# Fitting an antibody to an acidic face of acyl carrier protein 1

This site on acyl carrier protein 1 poses a problem of mixed chemistry. A small hydrophobic patch of leucine, valine and methionine lies among aspartates and glutamates on a mostly helical surface. A binder has to cover the patch while coping with carboxylates that are costly to take out of water.

Target sequence: MDNIEQRVKKIVAEQLGVAEADIKNESSFVNDLGADSLDTVELVMALEDEFGMEIPDEEAEKITTVQQAIDYARANVKA

Starting antibody Fv: VH: EVQLVQSGAEVKKPGESLKISCKASGYTRTIKFVGWVRQMPGKGLEWMGIILEDDSDTRYSPSFQGQVTISADKSISTAYLQWSSLKASDTAMYYCARLDLRRRFFLYWGQGTLVTVSS VL: DIQMTQSPSSLSASVGDRVTITCQASQDIRRHLNWYQQKPGKAPKLLIYDATSLQTGVPSRFSGSGSGTDFTLTISSLQPEDIATYYCQQGVRPFSMTFGQGTKVEIK

Folding the sequences together gives this model.
């Protein structure tokens, strides 16, 4: 398995303008990393691009932490 | 089909305030992201900012942050672009455009509002 | 921000000529590149989305190609009604969008 965790953290760092070292798996995009609602939309779109997937709006709403993004990518990249 | 109708042309003097509008009609149930684009005479398209009408969340281009205010009134499907104190350099055509988030493009554009600021 | 650089800034060609306009992004934007046509006094009109997909109602003489950082708009046989300025626009960051500076196309 390529390091999906590392790829997700790189995307989060780039999209939210935070240092990769400051990102923990349990970090909340809004509460811990300073994202607003537009940032989270763009972040989801960046994850879709990176992993070649389409995230339904209902599933995107559930992705609020770094770990949740990692988990979603792991479950859907193999498809 | 969606139509974006902008308020009429404005002739103003430096220092005056101005609020121009962009009203959507022919509506579907999609998320309403409205962007504003400036085009100075003889120049290219410059993105100014965008608003999510439902939440009034906005994002500004760095060049326009603090220079204009983008706002919306969801109840009448209208977005606004506003200056507190116009400058002659604000003379331009201003377009509103609706973002199709899934397709990542602007399909629907307003007809433009010409703002002329001269003494 | 992602900078979009178009080339050339203007061109003059004869009816029937093949016209090529290029657009370069300052970073990888995958296929999220749109092309717009703007005729004098009119709002921009979407021509091409996702680098290669032709918008409904756009003549087939228009085509787009490229991915990553380098993109091309081609008009296979220039017509008089194609006099316009053409803009590329990145859609990878829709809330921080950027246009190219434009390419003005004229008939000589």
């Amino acid at each position: 398995m390529d390091n999906i965790e590392q790829r997700v953290k790189k995307i989060v760092a780039e999209q939210l303008g935070v240092a990769e070292a400051d990102i923990k798996n349990e970090s909340s995009f809004v509460n811990d990393l300073g994202a607003d609602s537009l940032d989270t939309v763009e972040l989801v779109m960046a994850l879709e691009d990176e992993f070649g997937m389409e995230i339904p709006d209902e599933e995107a709403e559930k992705i609020t932490t770094v770990q949740q993004a990692i988990d979603y990518a792991r479950a859907n990249v193999k498809a | 089909e969606v139509q974006l109708v902008q308020s009429g042309a404005e002739v103003k003097k430096p220092g005056e305030s101005l609020k121009i509008s962009c009203k959507a009609s022919g509506y579907t149930r999609t998320i309403k992201f409205v962007g504003w684009v400036r085009q100075m005479p003889g120049k290219g398209l410059e993105w100014m900012g965008i608003i999510l009408e439902d939440d009034s969340d906005t994002r500004y281009s760095p060049s326009f942050q603090g220079q204009v205010t983008i706002s919306a009134d969801k109840s009448i499907s209208t977005a606004y672009l506003q200056w507190s104190s116009l400058k002659a350099s604000d003379t331009a055509m201003y377009y509103c455009a609706r973002l199709d988030l899934r397709r990542r493009f602007f399909l629907y554009w307003g007809q433009g509002t010409l703002v002329t600021v001269s003494s | 921000d992602i900078q979009m650089t178009q080339s050339p800034s203007s061109l003059s060609a004869s009816v029937g000529d093949r016209v090529t306009i290029t657009c370069q992004a300052s970073q990888d934007i995958r296929r999220h590149l749109n092309w717009y046509q703007q005729k004098p006094g009119k709002a921009p009109k979407l021509l091409i989305y996702d680098a290669t997909s032709l918008q409904t109602g756009v003549p087939s003489r228009f085509s787009g190609s490229g991915s990553g950082t380098d993109f091309t708009l081609t008009i296979s046989s220039l017509q008089p009604e194609d006099i316009a300025t053409y803009y590329c626009q990145q859609g990878v960051r829709p809330f921080s969008m950027t246009f190219g500076q434009g390419t003005k196309v004229e008939i000589k």

All structures and outcomes here are computed predictions, and real binding may differ. Binder residues are labeled heavy or light, and numbering runs sequentially along each chain instead of following an antibody scheme. Each variant is made from, and compared with, the best design so far, called the incumbent.

At the start, CDR-H2 meets target Asp36 through Asp39, CDR-L3 covers target Leu38 through Met45, and CDR-H3 and CDR-L1 reach the acids around target Asp49.

## CDR-L3 and its neighbors

The first mutation is light Val92Tyr, at a valine that only grazes target Asp49. In the model, it appears to enhance binding. The tyrosine still brushes target Asp49 and now reaches target Glu14 and Gln15 too. Its length may fill out the rim of the interface, though such faint contacts are a thin explanation. This variant becomes the incumbent.

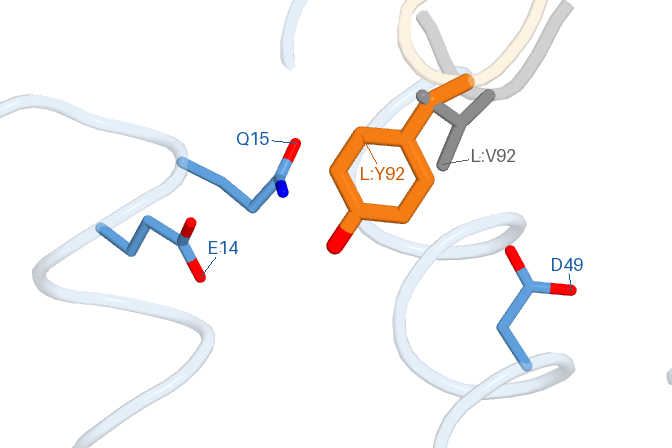
Light Val92Tyr, with the old side chain in gray, the new one in orange, and target Glu14, Gln15 and Asp49 in blue. Here and below, any dashes link polar atoms that lie close in one sampled model; some don't hold up in repeat predictions, and the text doesn't count them.

Light Arg93Gln replaces an arginine that lies against target Gln15, hydrogen-bonds to its backbone and forms a salt bridge with target Glu42. The mutation is predicted to disfavor binding. Glutamine finds no lasting partner, and the backbone hydrogen bond from light Phe95 to target Glu42 also goes. A shorter, neutral side chain probably cannot span the same partners, and the arginine stays.

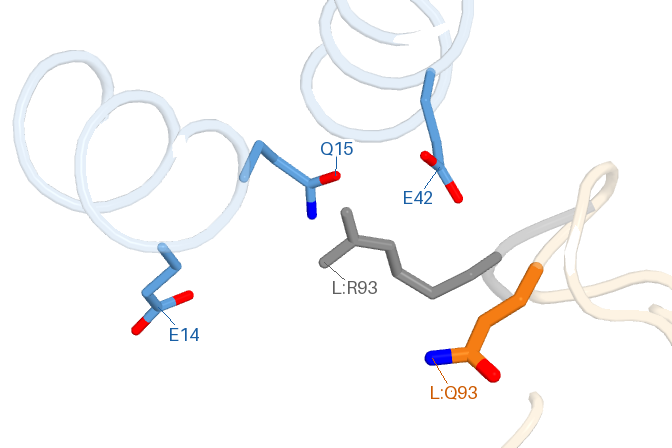
Light Arg93Gln with target Glu14, Gln15 and Glu42.

The next variant combines heavy Phe33Met/Leu101Phe with light Pro94Tyr. Beforehand, heavy Phe33 skims target Leu38, heavy Leu101 rests on target Met45, and light Pro94 sits against target Glu42 and Met45. Predicted binding after these mutations is weaker. The methionine settles on target Leu38 and the tyrosine on target Val41 and Met45, but heavy Phe101 leaves the patch and only brushes target Asp57. Two new aromatic rings may fit poorly here, although no single mutation can be blamed. None is kept.

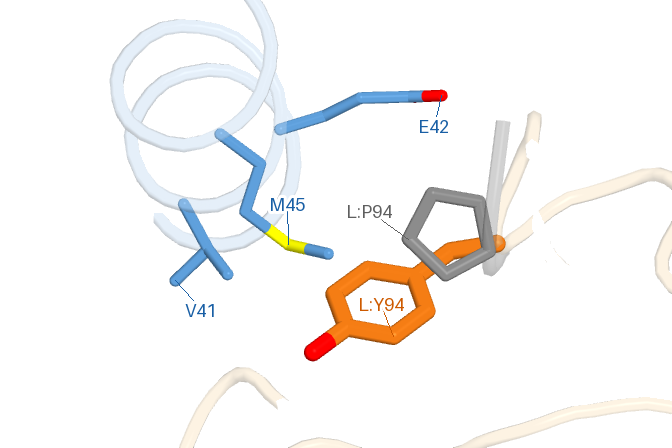
Light Pro94Tyr with target Val41, Glu42 and Met45.

## CDR-H2 and the light-chain loops

Heavy Asp57Val alters a CDR-H2 residue that hydrogen-bonds to target Ser37 and leans on target Leu38. As modeled, it appears to leave binding about the same. Valine contacts target Asp36 and Leu38, while heavy Asp55 picks up a hydrogen bond to target Ser37. That replacement bond may offset the lost one. The incumbent is unchanged.

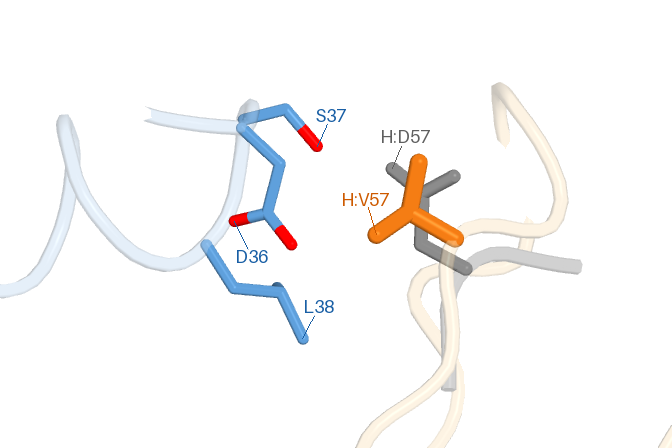
Heavy Asp57Val with target Asp36, Ser37 and Leu38.

Heavy Arg29Phe comes together with light Arg30Ile/Arg93Glu. Heavy Arg29 has no regular target contact, light Arg30 lies on target Asp49 and pairs with target Glu50, and light Arg93 holds target Gln15 and Glu42. This combination is computed to disfavor binding. Heavy Phe29 remains out of contact, light Ile30 keeps only target Asp49, and light Glu93 hardly meets target Glu42. Removing three positive charges and adding a negative one plausibly works against so acidic a target. The variant is dropped.

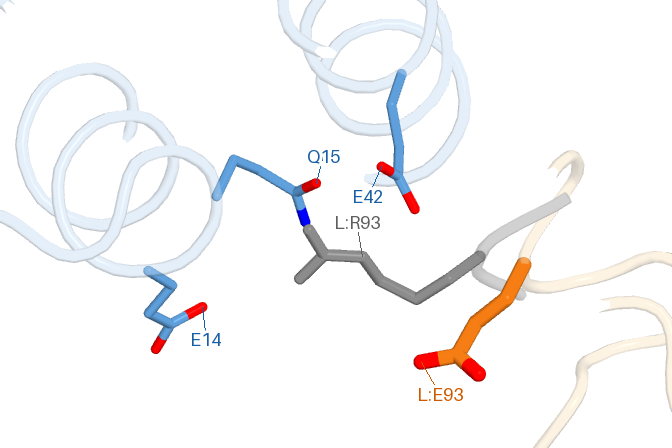
Light Arg93Glu with target Glu14, Gln15 and Glu42.

Heavy Asp57Ser returns to the aspartate that meets target Ser37 and Leu38. Expected binding is about the same. Serine preserves both the hydrogen bond and the packing, which suggests that this position does not need a negative charge. The incumbent keeps its aspartate.

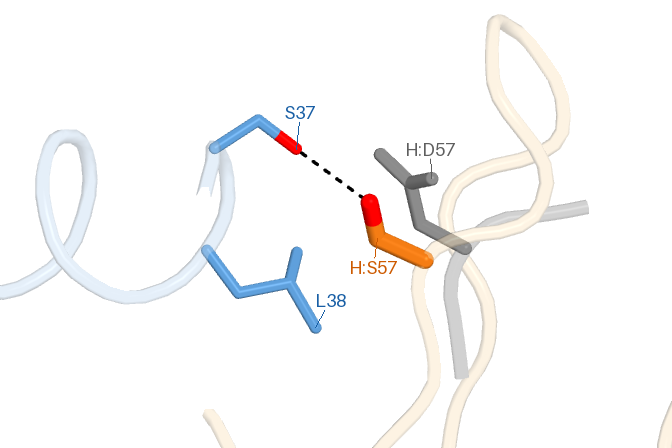
Heavy Asp57Ser with target Ser37 and Leu38.

Heavy Leu52Asn/Asp57Val is paired with light Phe95Leu. In the incumbent, heavy Leu52 has no stable contact and heavy Asp57 meets target Ser37 and Leu38. Light Phe95 covers target Leu38, Val41 and Glu42, bonding to the last through its own backbone. Modeled together, the mutations appear to enhance binding.

Heavy Asn52 and Asp55 now both hydrogen-bond to target Ser37, heavy Val57 lies against target Asp36 and Leu38, and light Leu95 retains target Leu38 and Glu42. Light Arg30 and Arg93 lose their salt bridges. Since the valine was neutral alone, the gain probably involves the new polar partner for the serine, the smaller leucine, or the combination. All three mutations are carried forward.

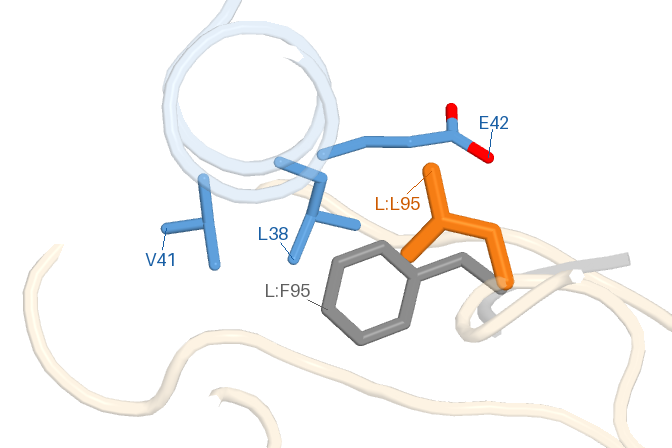
Light Phe95Leu with target Leu38, Val41 and Glu42.

## Around the heavy-chain loops

Heavy Phe106Leu changes a CDR-H3 residue with no persistent target contact. Its predicted influence on binding is neutral. Leucine makes no contact either, the likely reason that little changes, even though heavy Asp100 now comes near the like charge of target Asp57. The mutation is not kept.

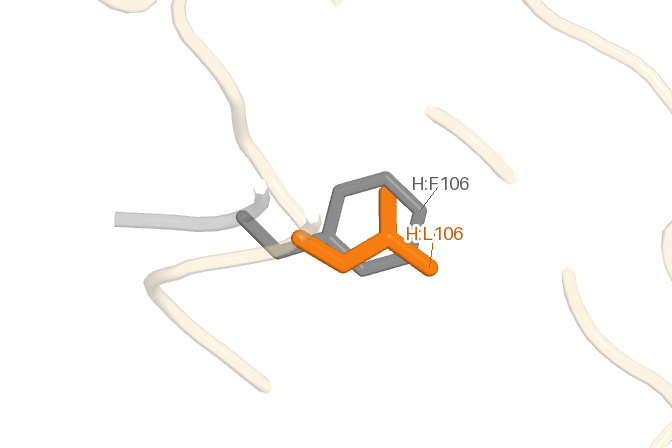
Heavy Phe106Leu, with no target residue near enough to draw.

Heavy Thr30Leu, in CDR-H1, also replaces a residue that does not engage the target. Computed binding afterward is essentially the same. The leucine likewise finds no partner, so the interface presumably has little to respond to. The incumbent stands.

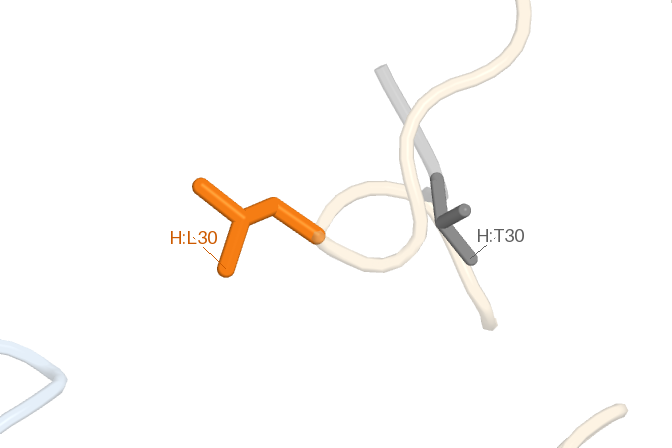
Heavy Thr30Leu, with the old binder laid onto the new pose and no target residue near enough to draw.

Heavy Val57Phe replaces the valine resting on target Asp36 and Leu38. In the model, it appears to impair binding. Phenylalanine touches the same residues, so the contacts alone do not explain the result. Aspartate, serine and valine fared alike here, which suggests that the ring is too bulky. Valine stays.

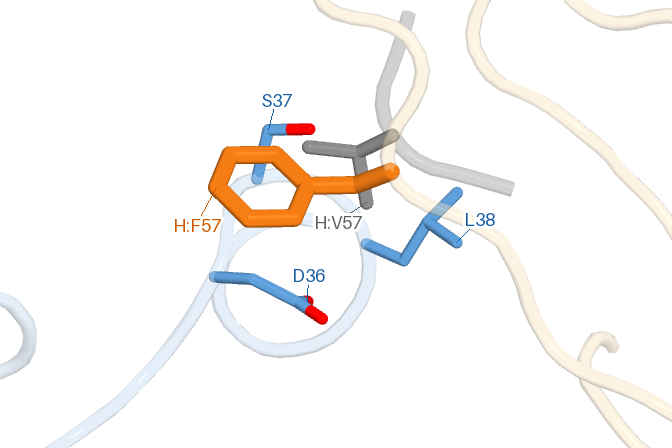
Heavy Val57Phe with target Asp36, Ser37 and Leu38.

Heavy Ile50Val/Asn52Asp/Arg102Ile spans two loops. Heavy Ile50 grazes target Leu38, and heavy Asn52 bonds to target Ser37. Heavy Arg102 lies across target Val41 and Met45, pairs with target Glu48 and Asp57, and bonds to the backbone of target Ile55. The set is predicted to disfavor binding. Heavy Val50 behaves much as before, but heavy Asp52 loses the hydrogen bond and heavy Ile102 holds none of the arginine's contacts. The lost interactions and the more negative charge are both plausible causes. The variant is discarded.

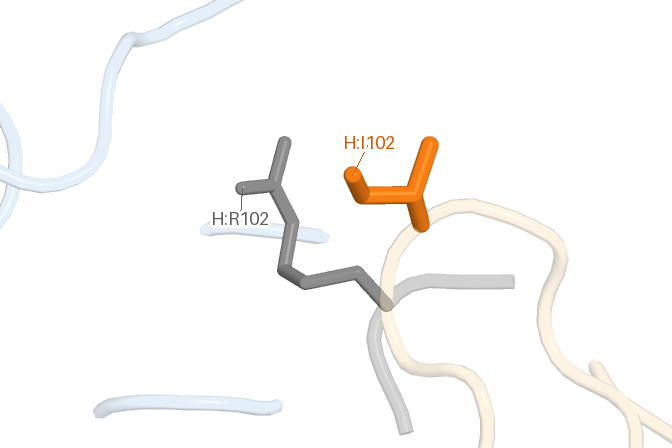
Heavy Arg102Ile, with the old binder superposed on the new pose and no target residue close enough to show.

## The loops facing target Glu42 through Asp49

Heavy Phe33Leu/Arg103Ile comes with light Pro94Ala. Heavy Phe33 now rests on target Leu38, heavy Arg103 has no regular partner, and light Pro94 contacts target Glu42 and Met45. Predicted binding is about the same. Heavy Leu33 shifts to target Val41, and light Ala94 keeps target Met45. Heavy Arg102 loses its packing and its salt bridge to target Glu48, but heavy Arg104 takes over that bridge, perhaps compensating. These mutations are not retained.

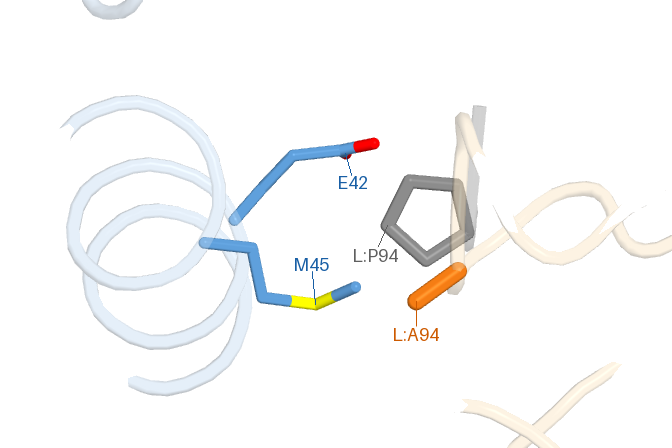
Light Pro94Ala with target Glu42 and Met45.

Heavy Asp55Gln/Arg104Gly is combined with light Leu95Ile. Heavy Asp55 bonds to target Ser37, heavy Arg104 lies along target Met45 and pairs with target Asp49, and light Leu95 contacts target Leu38 and Glu42. As modeled, this variant appears to impair binding severely. The glutamine and isoleucine preserve their predecessors' contacts, whereas glycine makes none. Light Arg30 gains a salt bridge to target Asp49, while heavy Arg102 slips off target Met45. Losing heavy Arg104 is the likeliest cause, and glycine may also loosen the loop, but that mutation is not tested alone. The incumbent stays.

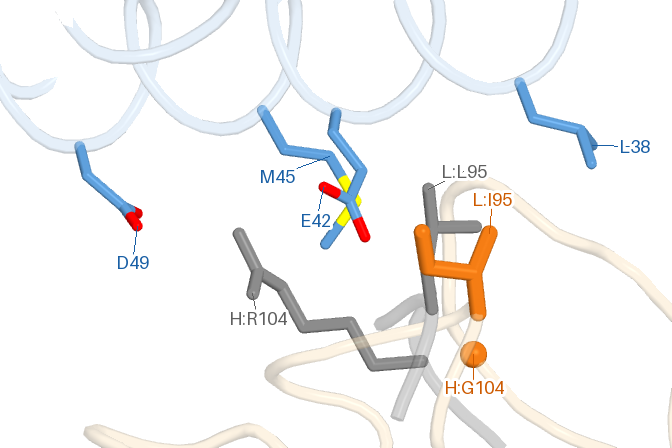
Light Leu95Ile and heavy Arg104Gly with target Leu38, Glu42, Met45 and Asp49.

Heavy Thr30Leu/Phe105Ala is combined with light Arg30Leu. Neither heavy residue has a stable target contact, while light Arg30 rests on target Asp49 and bonds to its backbone. The combination is computed to favor binding.

Light Leu30 stays against target Asp49, heavy Leu30 brushes target Asp57, and heavy Ala105 remains out of contact. Elsewhere, heavy Arg59 gains a salt bridge to target Glu42, heavy Arg104 bonds to the backbone of target Met45, and heavy Phe33 reaches target Val41, while heavy Leu101 and Arg102 give up some packing. Heavy Thr30Leu was neutral alone, so the other mutations may help the loops settle differently. This variant becomes the incumbent.

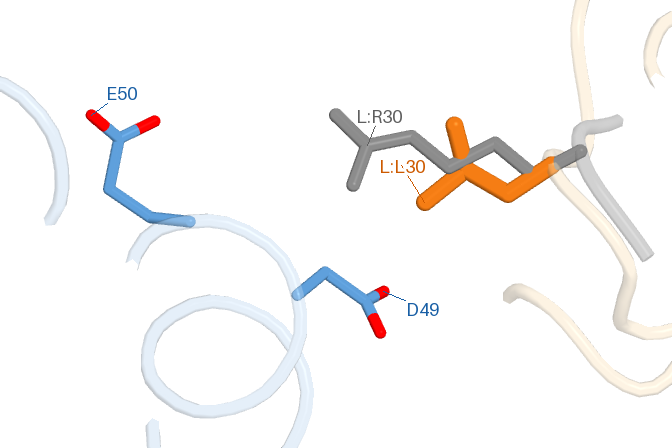
Light Arg30Leu with target Asp49 and Glu50.

Light Arg93Lys changes an arginine that by now only skims target Gln15 and Glu42. Expected binding is about the same. Lysine makes no lasting contact, but it preserves the charge, and there was probably little contact left to lose. The arginine is retained.

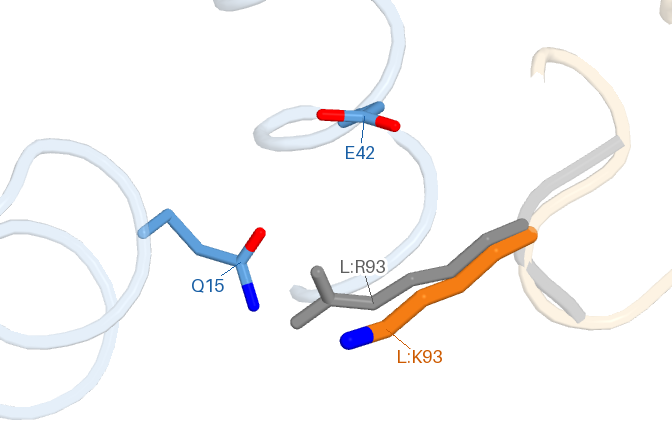
Light Arg93Lys with target Gln15 and Glu42.

## The interface as a whole

The best design carries heavy Thr30Leu/Leu52Asn/Asp57Val/Phe105Ala and light Arg30Leu/Val92Tyr/Phe95Leu. It is predicted to bind far better than the start, and its interface is modeled with confidence.

Its sequence: VH: EVQLVQSGAEVKKPGESLKISCKASGYTRLIKFVGWVRQMPGKGLEWMGIINEDDSVTRYSPSFQGQVTISADKSISTAYLQWSSLKASDTAMYYCARLDLRRRAFLYWGQGTLVTVSS VL: DIQMTQSPSSLSASVGDRVTITCQASQDILRHLNWYQQKPGKAPKLLIYDATSLQTGVPSRFSGSGSGTDFTLTISSLQPEDIATYYCQQGYRPLSMTFGQGTKVEIK

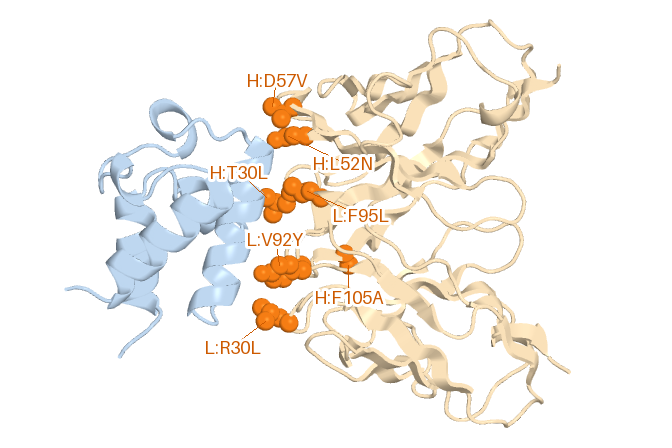
The final complex, with the target in pale blue, the binder in pale orange, and side chains that differ from the start as orange spheres.

The predictions favor a binder that surrounds the hydrophobic patch with well-placed positive charge. Heavy Arg59 pairs with target Asp36, Asp39 and Glu42 while lying on target Leu38, and heavy Arg104 pairs with target Glu48 and Asp49 while lying on target Met45. Arginine probably suits this site because its long side chain can cover nonpolar surface on the way to a carboxylate.

Over the patch, the favored design places nonpolar side chains at heavy Phe33, light Pro94 and light Leu95. At the edges it supplies hydrogen bonds, from heavy Asn52 and Asp55 to target Ser37 and from light His32 to target Asp49. The predictions also favor a small residue at heavy position 57 and tyrosine over valine at light position 92.

They argue against an aromatic ring at heavy position 57 and against losing the positive charge at light position 93, at least while it forms a salt bridge. On the less direct evidence of combined mutations, they also disfavor removing heavy Arg102 or, especially, heavy Arg104, introducing acids at the interface, and adding large rings beside target Met45. Yet variants lacking heavy Arg103 or light Arg30 can fare as well or better, so where a positive charge sits appears to matter more than how many the binder carries.